Mutating a nanobody against a DUF1971 domain-containing protein

The starting design was a nanobody modelled with all three CDR loops against its target, a DUF1971 domain-containing protein from Pseudovibrio japonicus. Every structure here was computed, and every effect on binding was a prediction drawn from the modelled interface, not a measurement.

Target: MPLLDLKLPDGVVKYSTTKEFSEGSFPKALERDHSTKPGVWGVLCVTSGSVVFHDVKLNETREIQTGEKQVILPETLHSARASKDARFFVEFYSANQEQPKGAAEEGA

Starting design: QVQLVESGGGLVQAGGSLRLSCAASGFTLGHHATYWYRQAPGKEREWVAAIIWPFDIIEYADSVKGRFTISRDNAKNTVYLQMNSLKPEDTAVYYCYVVGLKEYWGQGTQVTVSA

Here is the predicted structure of the unmutated complex.
């Protein structure tokens, strides 16, 4: 396994998300290999349809179904291809001590 | 309290240029995904551009690709939308949008492009 067994490390916290993507708003760049910044984990959350996620370094692929999530490791090349009916978003996590200065924000 | 304030809108002739600014207070924009949306009279709000810092991705709607450029200045905690070769159909209120721990919208800035 691999992709399914990936977990967020202890001590990271969510600090942001993307908007929810759907057909017509899915950034084409996500279908090409890309990576997260150093110290930033992602969690891909599928709310409708499915997303095929590929991690280049692990050479692993997983089809993530509605209601499922996928951990994205920092700095690794990965890609995502969404089904026609997919809706999904990505949560971003970092460690408190490792967050870039000014990354923390206050909600209203 | 978190605020997003757009500025830089105005009246411009077709073919002209404007630069919009979205200045944030209460949090740091530079680590978030920031989006520009627009809403023309009688139409639904539509996405225009995105800068997704965690993925180092910049993306545009097809209708503005090649004419608009999104960028940011972390020292000023501001995201910009440079709009070139403006057309009457670009007339709209432009909004900046960020999702941090919750959703934040700016108040909008009017852009009017005359023939």
């Amino acid at each position: 396994m691999p992709l399914l067994d990936l977990k967020l490390p202890d001590g990271v916290v969510k600090y942001s998300t993307t908007k929810e993507f759907s057909e017509g708003s899915f950034p084409k760049a996500l279908e090409r290999d890309h990576s997260t910044k150093p110290g930033v984990w992602g969690v891909l959350c599928v709310t409708s349809g499915s997303v095929v996620f590929h991690d280049v370094k692990l050479n692993e692929t997983r089809e993530i179904q509605t209601g499922e999530k996928q951990v994205i490791l920092p700095e690794t090349l990965h890609s995502a291809r969404a089904s026609k009916d997919a809706r999904f978003f990505v949560e971003f996590y970092s460690a408190n001590q490792e967050q870039p200065k000014g990354a923390a924000e206050e909600g209203a | 309290q978190v605020q997003l304030v757009e500025s830089g809108g105005g009246l411009v002739q077709a073919g002209g240029s404007l630069r919009l600014s979205c200045a944030a207070s209460g949090f740091t924009l530079g680590h978030h995904a920031t989006y520009w949306y627009r809403q023309a009279p009688g139409k639904e709000r539509e996405w225009v551009a995105a800068i997704i810092w965690p993925f180092d991705i910049i993306e545009y709607a097809d209708s503005v690709k090649g004419r608009f450029t999104i960028s940011r200045d972390n020292a000023k905690n501001t995201v910009y939308l440079q709009m070139n070769s403006l057309k009457p159909e670009d007339t709209a209120v432009y909004y900046c949008y960020v999702v941090g721990l919750k959703e934040y919208w700016g108040q909008g800035t009017q852009v009017t492009v005359s023939a």

Numbering runs sequentially along each chain, without an antibody scheme. The binder's CDR1 and CDR3 lay along the target stretch from Tyr15 to Lys19. CDR2 set Phe55 among the target's Leu30, His34, Thr36, His78, Val90 and Phe92, while its neighbours Trp53, Pro54 and Asp56 met the target's Lys37.

The first round tried E59L in CDR2, where the glutamate rested against the target's Pro27. Bearing this substitution, the binder was predicted to bind far less strongly, and the starting design stayed the running best. The variant could not be placed on the target with confidence. Leucine might seem a natural partner for proline, but the loss suggests that this site needed a polar or charged group.

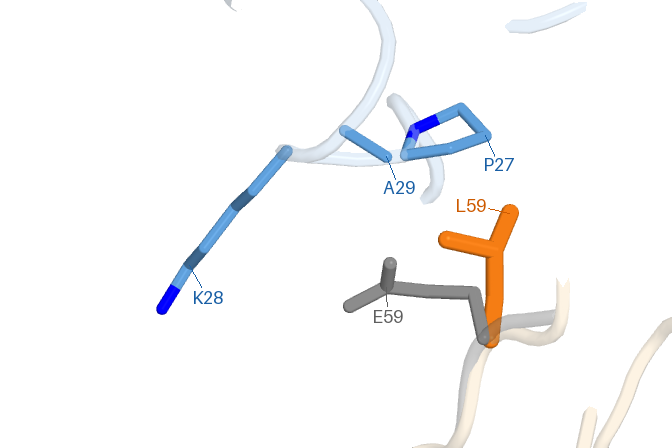
E59L laid onto the earlier design's pose near target Pro27, Lys28 and Ala29, with the old side chain gray, the new one orange and target residues blue. Only one of the repeated predictions is pictured each time, with dashes for its possible hydrogen bonds; some don't hold up in repeat predictions, and the text doesn't count them.

H31Y changed a CDR1 histidine that touched the target's Pro100 and hydrogen-bonded through its backbone to the target's Tyr15. The mutation boosted predicted affinity and was carried forward. Tyrosine kept the backbone bond without the proline contact, and the binder's Trp47 gained contact with the target's Lys19. The binder may have settled a little differently, but the local contacts did not explain the gain.

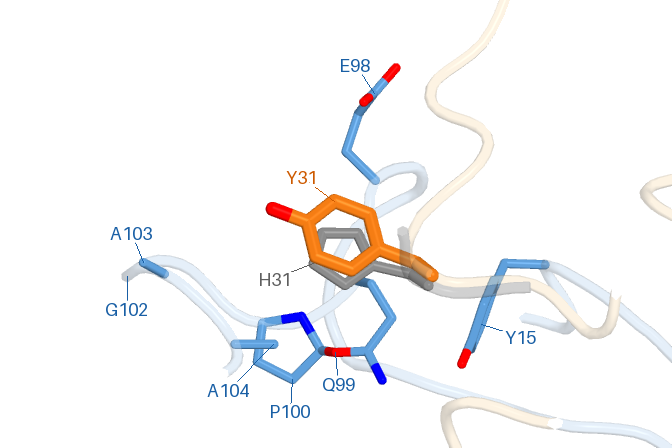
H31Y with target Tyr15, Pro100 and nearby residues.

Next came W53E, at a CDR2 tryptophan lying against the target's Lys37 and Val40. With it adopted, the target was expected to be held more tightly, and this became the running best. Glutamate gave up Val40 but formed a salt bridge with Lys37, while the binder's Asp56 lost its own bridge to that lysine. A well-placed negative charge probably suited the lysine better than a bulky ring, even though backbone bonds to the target's Tyr15 and Thr17 were lost.

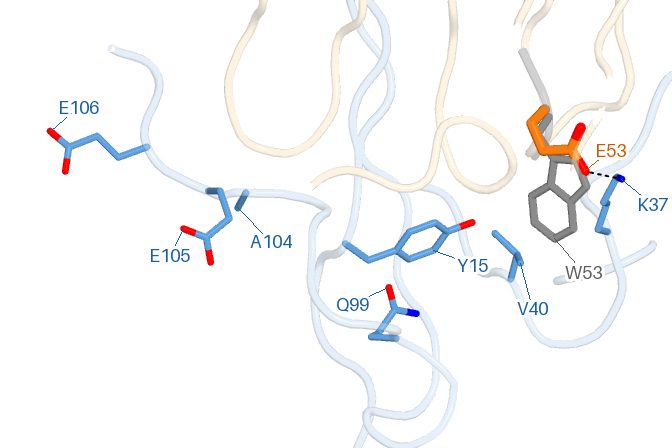
W53E with target Lys37, Val40 and surrounding residues.

P54I replaced the adjacent proline, which touched the target's Phe92 and made a backbone hydrogen bond with Lys37. Scored against the running best, its predicted binding was worse, and proline stayed. Isoleucine kept both interactions and reached the target's Thr36, but the Lys37 salt bridge passed from the binder's Glu53 back to Asp56. Proline's rigidity may have helped aim Glu53 at the lysine.

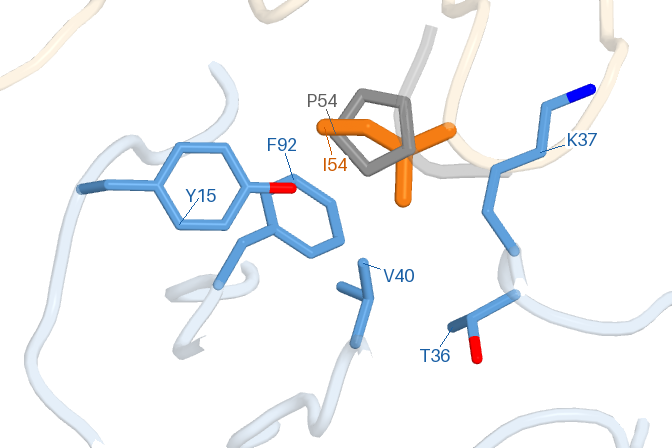
P54I with target Thr36, Lys37 and Phe92.

Y31H+V99P altered a tyrosine now touching the target's Tyr15 and Pro100, and a CDR3 valine lying along its Thr17, Thr18 and Lys19. Bearing both substitutions, the binder was predicted to bind far less strongly, so neither was kept. His31 touched only Tyr15, and both Pro99 and the binder's Tyr97 were out of contact with Lys19. Proline lacks a backbone NH and may have fitted poorly beside the target strand, though the histidine could share the blame.

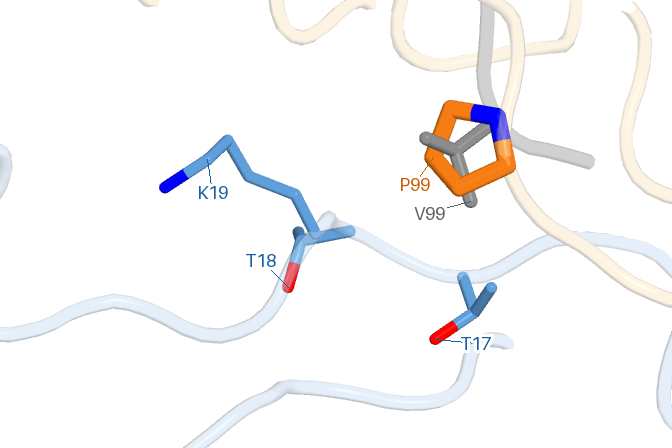
V99P with target Thr17, Thr18 and Lys19.

L101Y enlarged a CDR3 leucine that sat against the target's Lys14 and Tyr15. The mutation compromised predicted affinity and was dropped. Tyrosine kept Tyr15 but exchanged Lys14 for the target's Glu105, and the backbone bond between the binder's Gly100 and the target's Thr17 disappeared. The larger ring probably nudged the loop away from the strand.

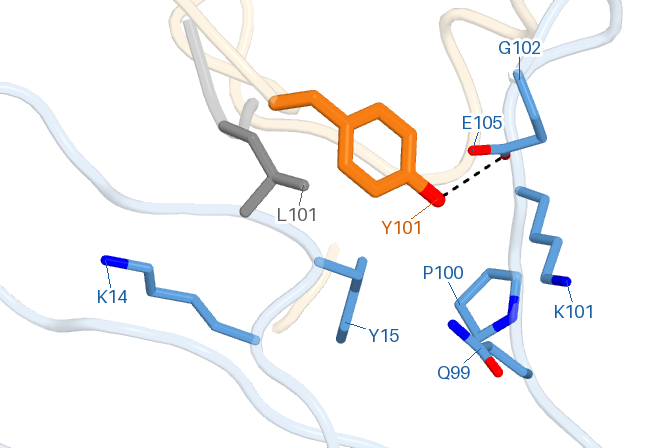
L101Y with target Lys14, Tyr15 and Glu105.

H32S shortened a CDR1 histidine that leaned on the target's Tyr15 and Ser16 and hydrogen-bonded to the latter. With serine there, the target was expected to be held more weakly, so histidine remained. The hydrogen bond survived, but the ring's packing was gone, and the binder's Val99 lost touch with the target's Thr18 and Lys19. The histidine apparently supplied useful bulk as well as a polar partner.

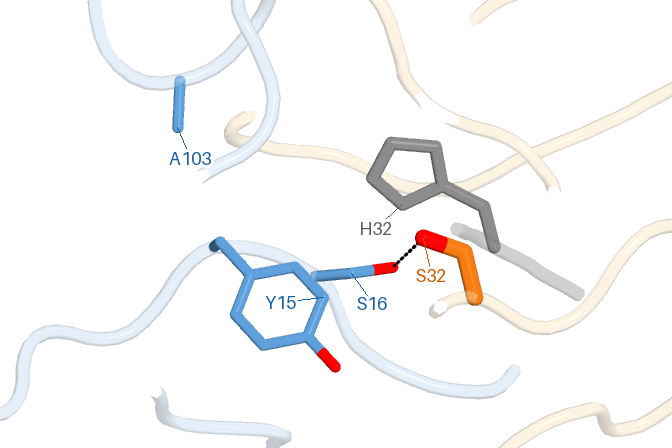
H32S with target Tyr15, Ser16 and Ala103.

T28K+V99T combined a CDR1 threonine that had no steady contact with the valine beside the target's Thr17 to Lys19. The variant's predicted binding was judged better, and it became the running best. The binder's new Lys28 reached the target's Gly102. Thr99 still touched Thr18 and Lys19, and hydrogen-bonded to the backbone of Thr17 and, through its own backbone, to Ser16. Threonine offers a hydroxyl on a valine-like shape, which plausibly suited this polar strand, but either mutation could have contributed.

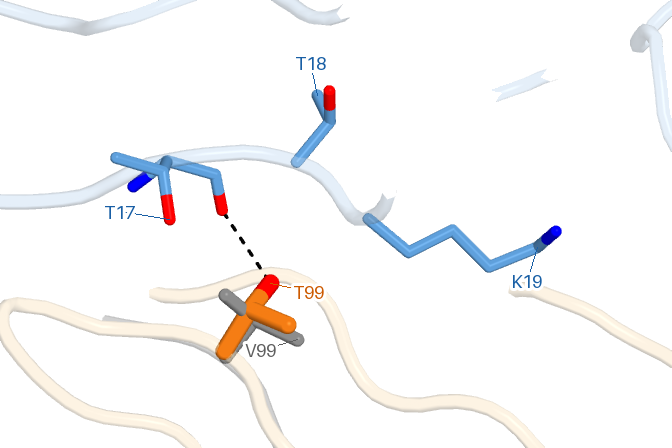
V99T with target Thr17, Thr18 and Lys19.

Y35Q+T99A replaced that threonine, with its hydrogen bonds to the strand, and a tyrosine that lay against the target's Lys19 and bonded to its backbone. Bearing this pair, the binder was predicted to bind far less strongly, and the pair was discarded. No reliable binding arrangement emerged. Shrinking both side chains probably removed too much support around Lys19, though their separate effects were unknown.

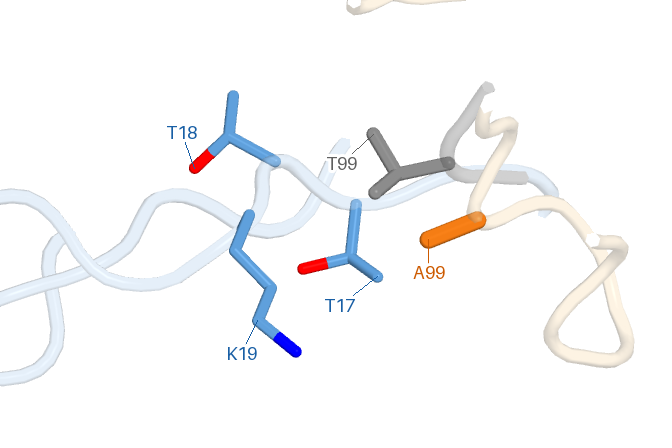
T99A with target Thr17, Thr18 and Lys19.

Y104I changed a CDR3 tyrosine that hydrogen-bonded to the target's Glu105. The mutation left predicted affinity about the same, and the running best stood. Isoleucine made no lasting contact, and the backbone pairing of the binder's Gly100 with the target's Thr17 lapsed. The bond to Glu105, in a loop near the target's C-terminus, seemed to be worth little.

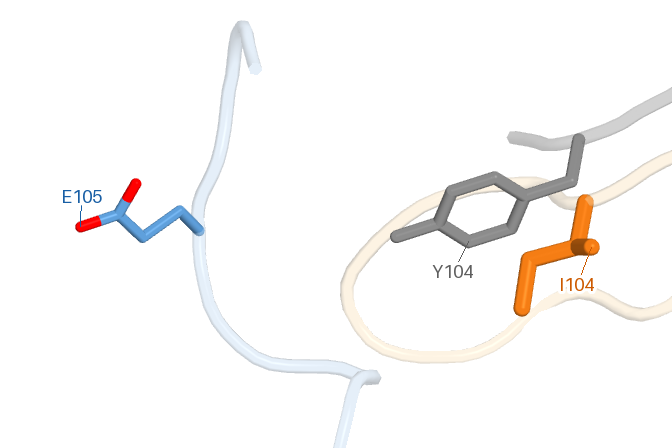
Y104I with target Glu105.

Y31H+T99V restored two starting residues, replacing the tyrosine against the target's Tyr15 and Pro100 and the threonine bonded to its strand. With both adopted, the target was expected to be held more weakly, so they were set aside. His31 lacked the Pro100 contact, and Val99 kept the bond to Ser16 but not the one to Thr17. This fitted a useful role for the hydroxyl without proving it, since histidine at 31 had already fared worse than tyrosine.

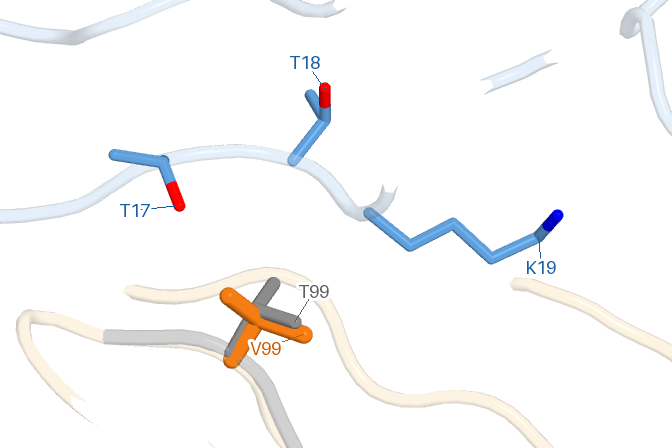
T99V with target Thr17, Thr18 and Lys19.

Y31G removed the side chain that touched the target's Tyr15 and Pro100 altogether. Against the running best, its predicted binding was judged about equivalent, and tyrosine was retained. Glycine only grazed the target's Tyr15 and Ser16, but the binder's His32 moved against Tyr15 and its Asp62 formed a salt bridge with the target's Lys28. These may have compensated for the missing ring.

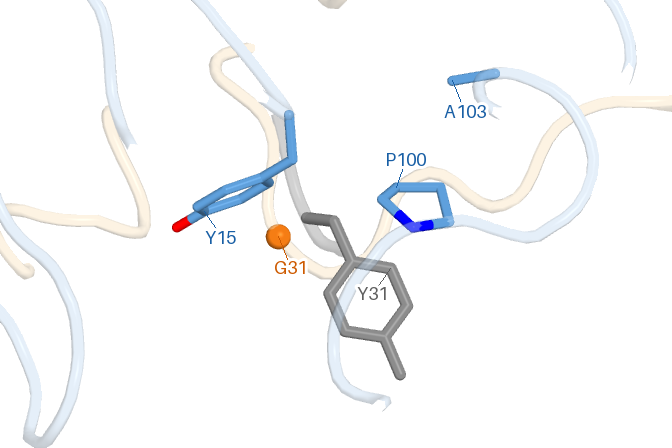
Y31G with target Tyr15, Pro100 and Ala103.

I57S+T99W changed a CDR2 isoleucine resting on the target's Ala29 and His34, along with the threonine beside Thr17 to Lys19. Bearing these substitutions, the binder was predicted to bind far less strongly, and neither was kept. The model found no convincing placement for it. Serine may have given up useful nonpolar contact, tryptophan may have crowded the strand, or both.

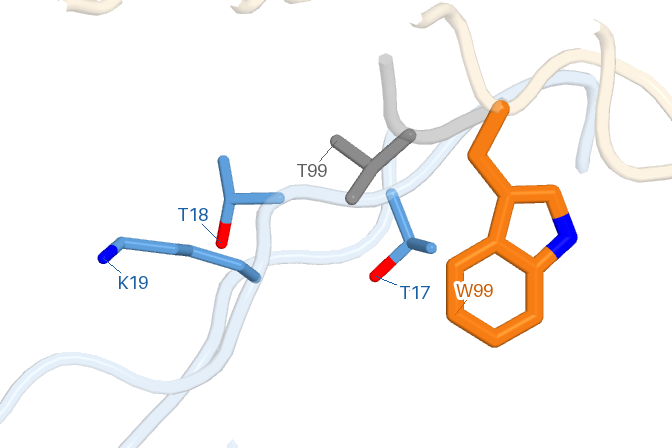
T99W with target Thr17, Thr18 and Lys19.

F27Y+Y31L altered a CDR1 phenylalanine that just brushed the target's Gly102, and the tyrosine against Tyr15 and Pro100. The mutations roughly spared predicted affinity and were not carried forward. Tyr27 reached the target's Glu106 and Leu31 kept Pro100, while backbone bonds from the binder's Thr99 and Gly100 to the target strand were lost. Gains and losses may have cancelled.

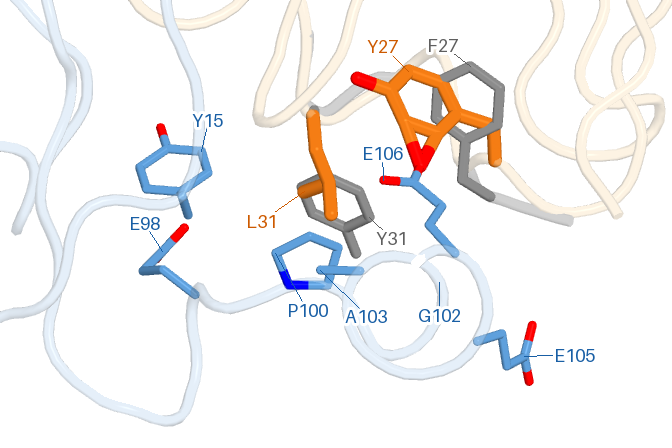
F27Y+Y31L with target Tyr15, Pro100, Gly102 and Glu106.

Y31F+L101I removed the hydroxyl from that same tyrosine and reshaped the leucine touching the target's Lys14 and Tyr15. With both adopted, the target was expected to be held about as tightly, leaving the running best unchanged. Phe31 lay along the target's Pro100, Lys101 and Gly102, and the binder's Ile101 kept only Tyr15. Both swaps largely preserved size and character, which probably explains the tolerance.

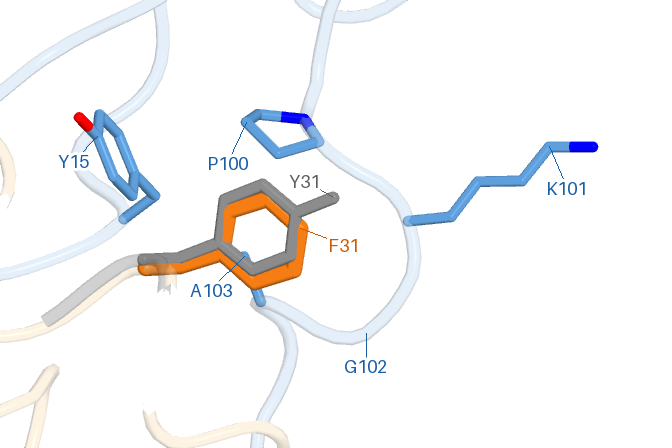
Y31F with target Tyr15, Pro100, Lys101 and Gly102.

Y31T put a short, branched residue in place of the ring against the target's Tyr15 and Pro100. Its predicted binding was judged far worse than the running best's, and it was dropped. Threonine touched only Tyr15, and hydrogen bonds from the binder's His32 to Ser16 and Gly100 to Thr17 vanished. Since glycine had been tolerated, lost bulk was an unlikely cause. Branching next to the backbone may instead have disturbed the loop.

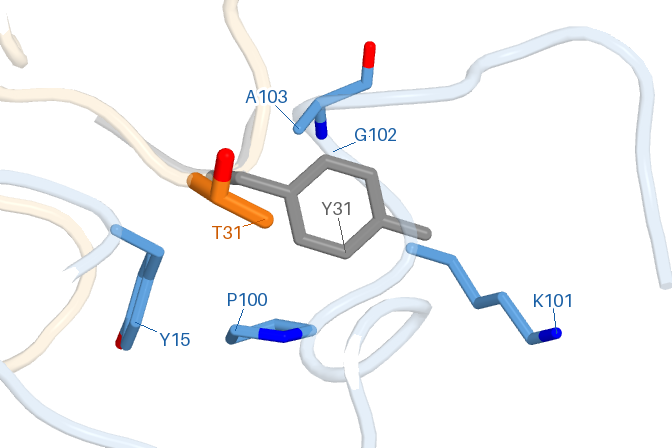
Y31T with target Tyr15, Pro100 and nearby residues.

F55W enlarged the CDR2 ring nestled among the target's Leu30, His34, Thr36, Val90 and Phe92. Bearing this substitution, the binder was predicted to bind with about unchanged strength, so phenylalanine stayed. Tryptophan kept those contacts, reached the target's Thr18 and hydrogen-bonded to its His78. The pocket seemed to have room for either ring, but the extra contacts brought no clear benefit.

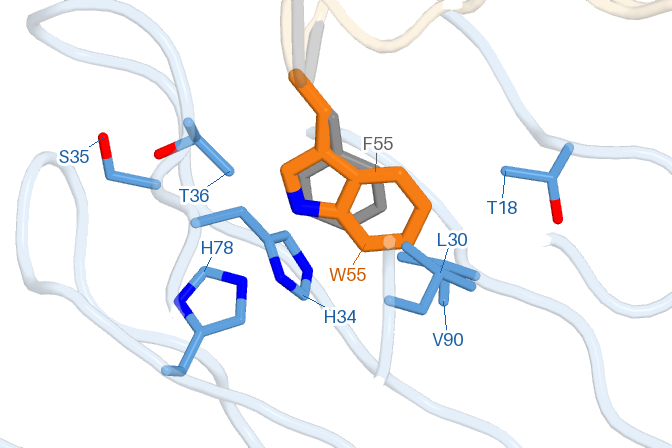
F55W with target Thr18, Leu30, His34, Thr36, His78 and Val90.

The best design overall carried T28K+H31Y+W53E+V99T. It had a confidently modelled interface and was predicted to bind far better than the start.

Final design: QVQLVESGGGLVQAGGSLRLSCAASGFKLGYHATYWYRQAPGKEREWVAAIIEPFDIIEYADSVKGRFTISRDNAKNTVYLQMNSLKPEDTAVYYCYVTGLKEYWGQGTQVTVSA

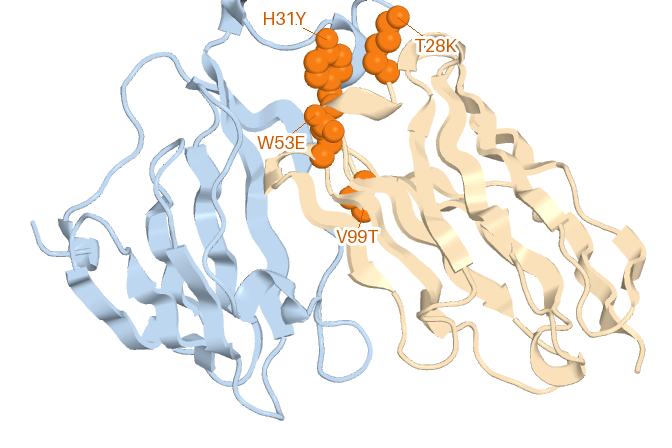
The whole final complex, with the target pale blue, the binder pale orange and side chains that differ from the start as orange spheres.

The predictions favored a binder that gripped two regions of this target. Along the target's Tyr15 to Lys19, they favored histidine at binder position 32, an aliphatic residue at 101 and, on evidence from paired mutations only, tyrosine at 35 and threonine at 99. On the CDR2 side, they favored glutamate at 53 facing the target's Lys37, proline at 54, an aromatic ring at 55 in the pocket by the target's Leu30 and Phe92, and probably isoleucine at 57. Glutamate also belonged at 59, where in the final model it bonded to the backbone of the target's Lys28 and Ala29.

Position 31 followed no simple size rule: tyrosine beat histidine, glycine matched tyrosine, and threonine was much poorer. Position 104 seemed dispensable, and the value of the binder's Lys28 was never isolated. The predictions argued against leucine at 59, isoleucine at 54, serine at 32 and tyrosine at 101, and more tentatively against proline, alanine or tryptophan at 99.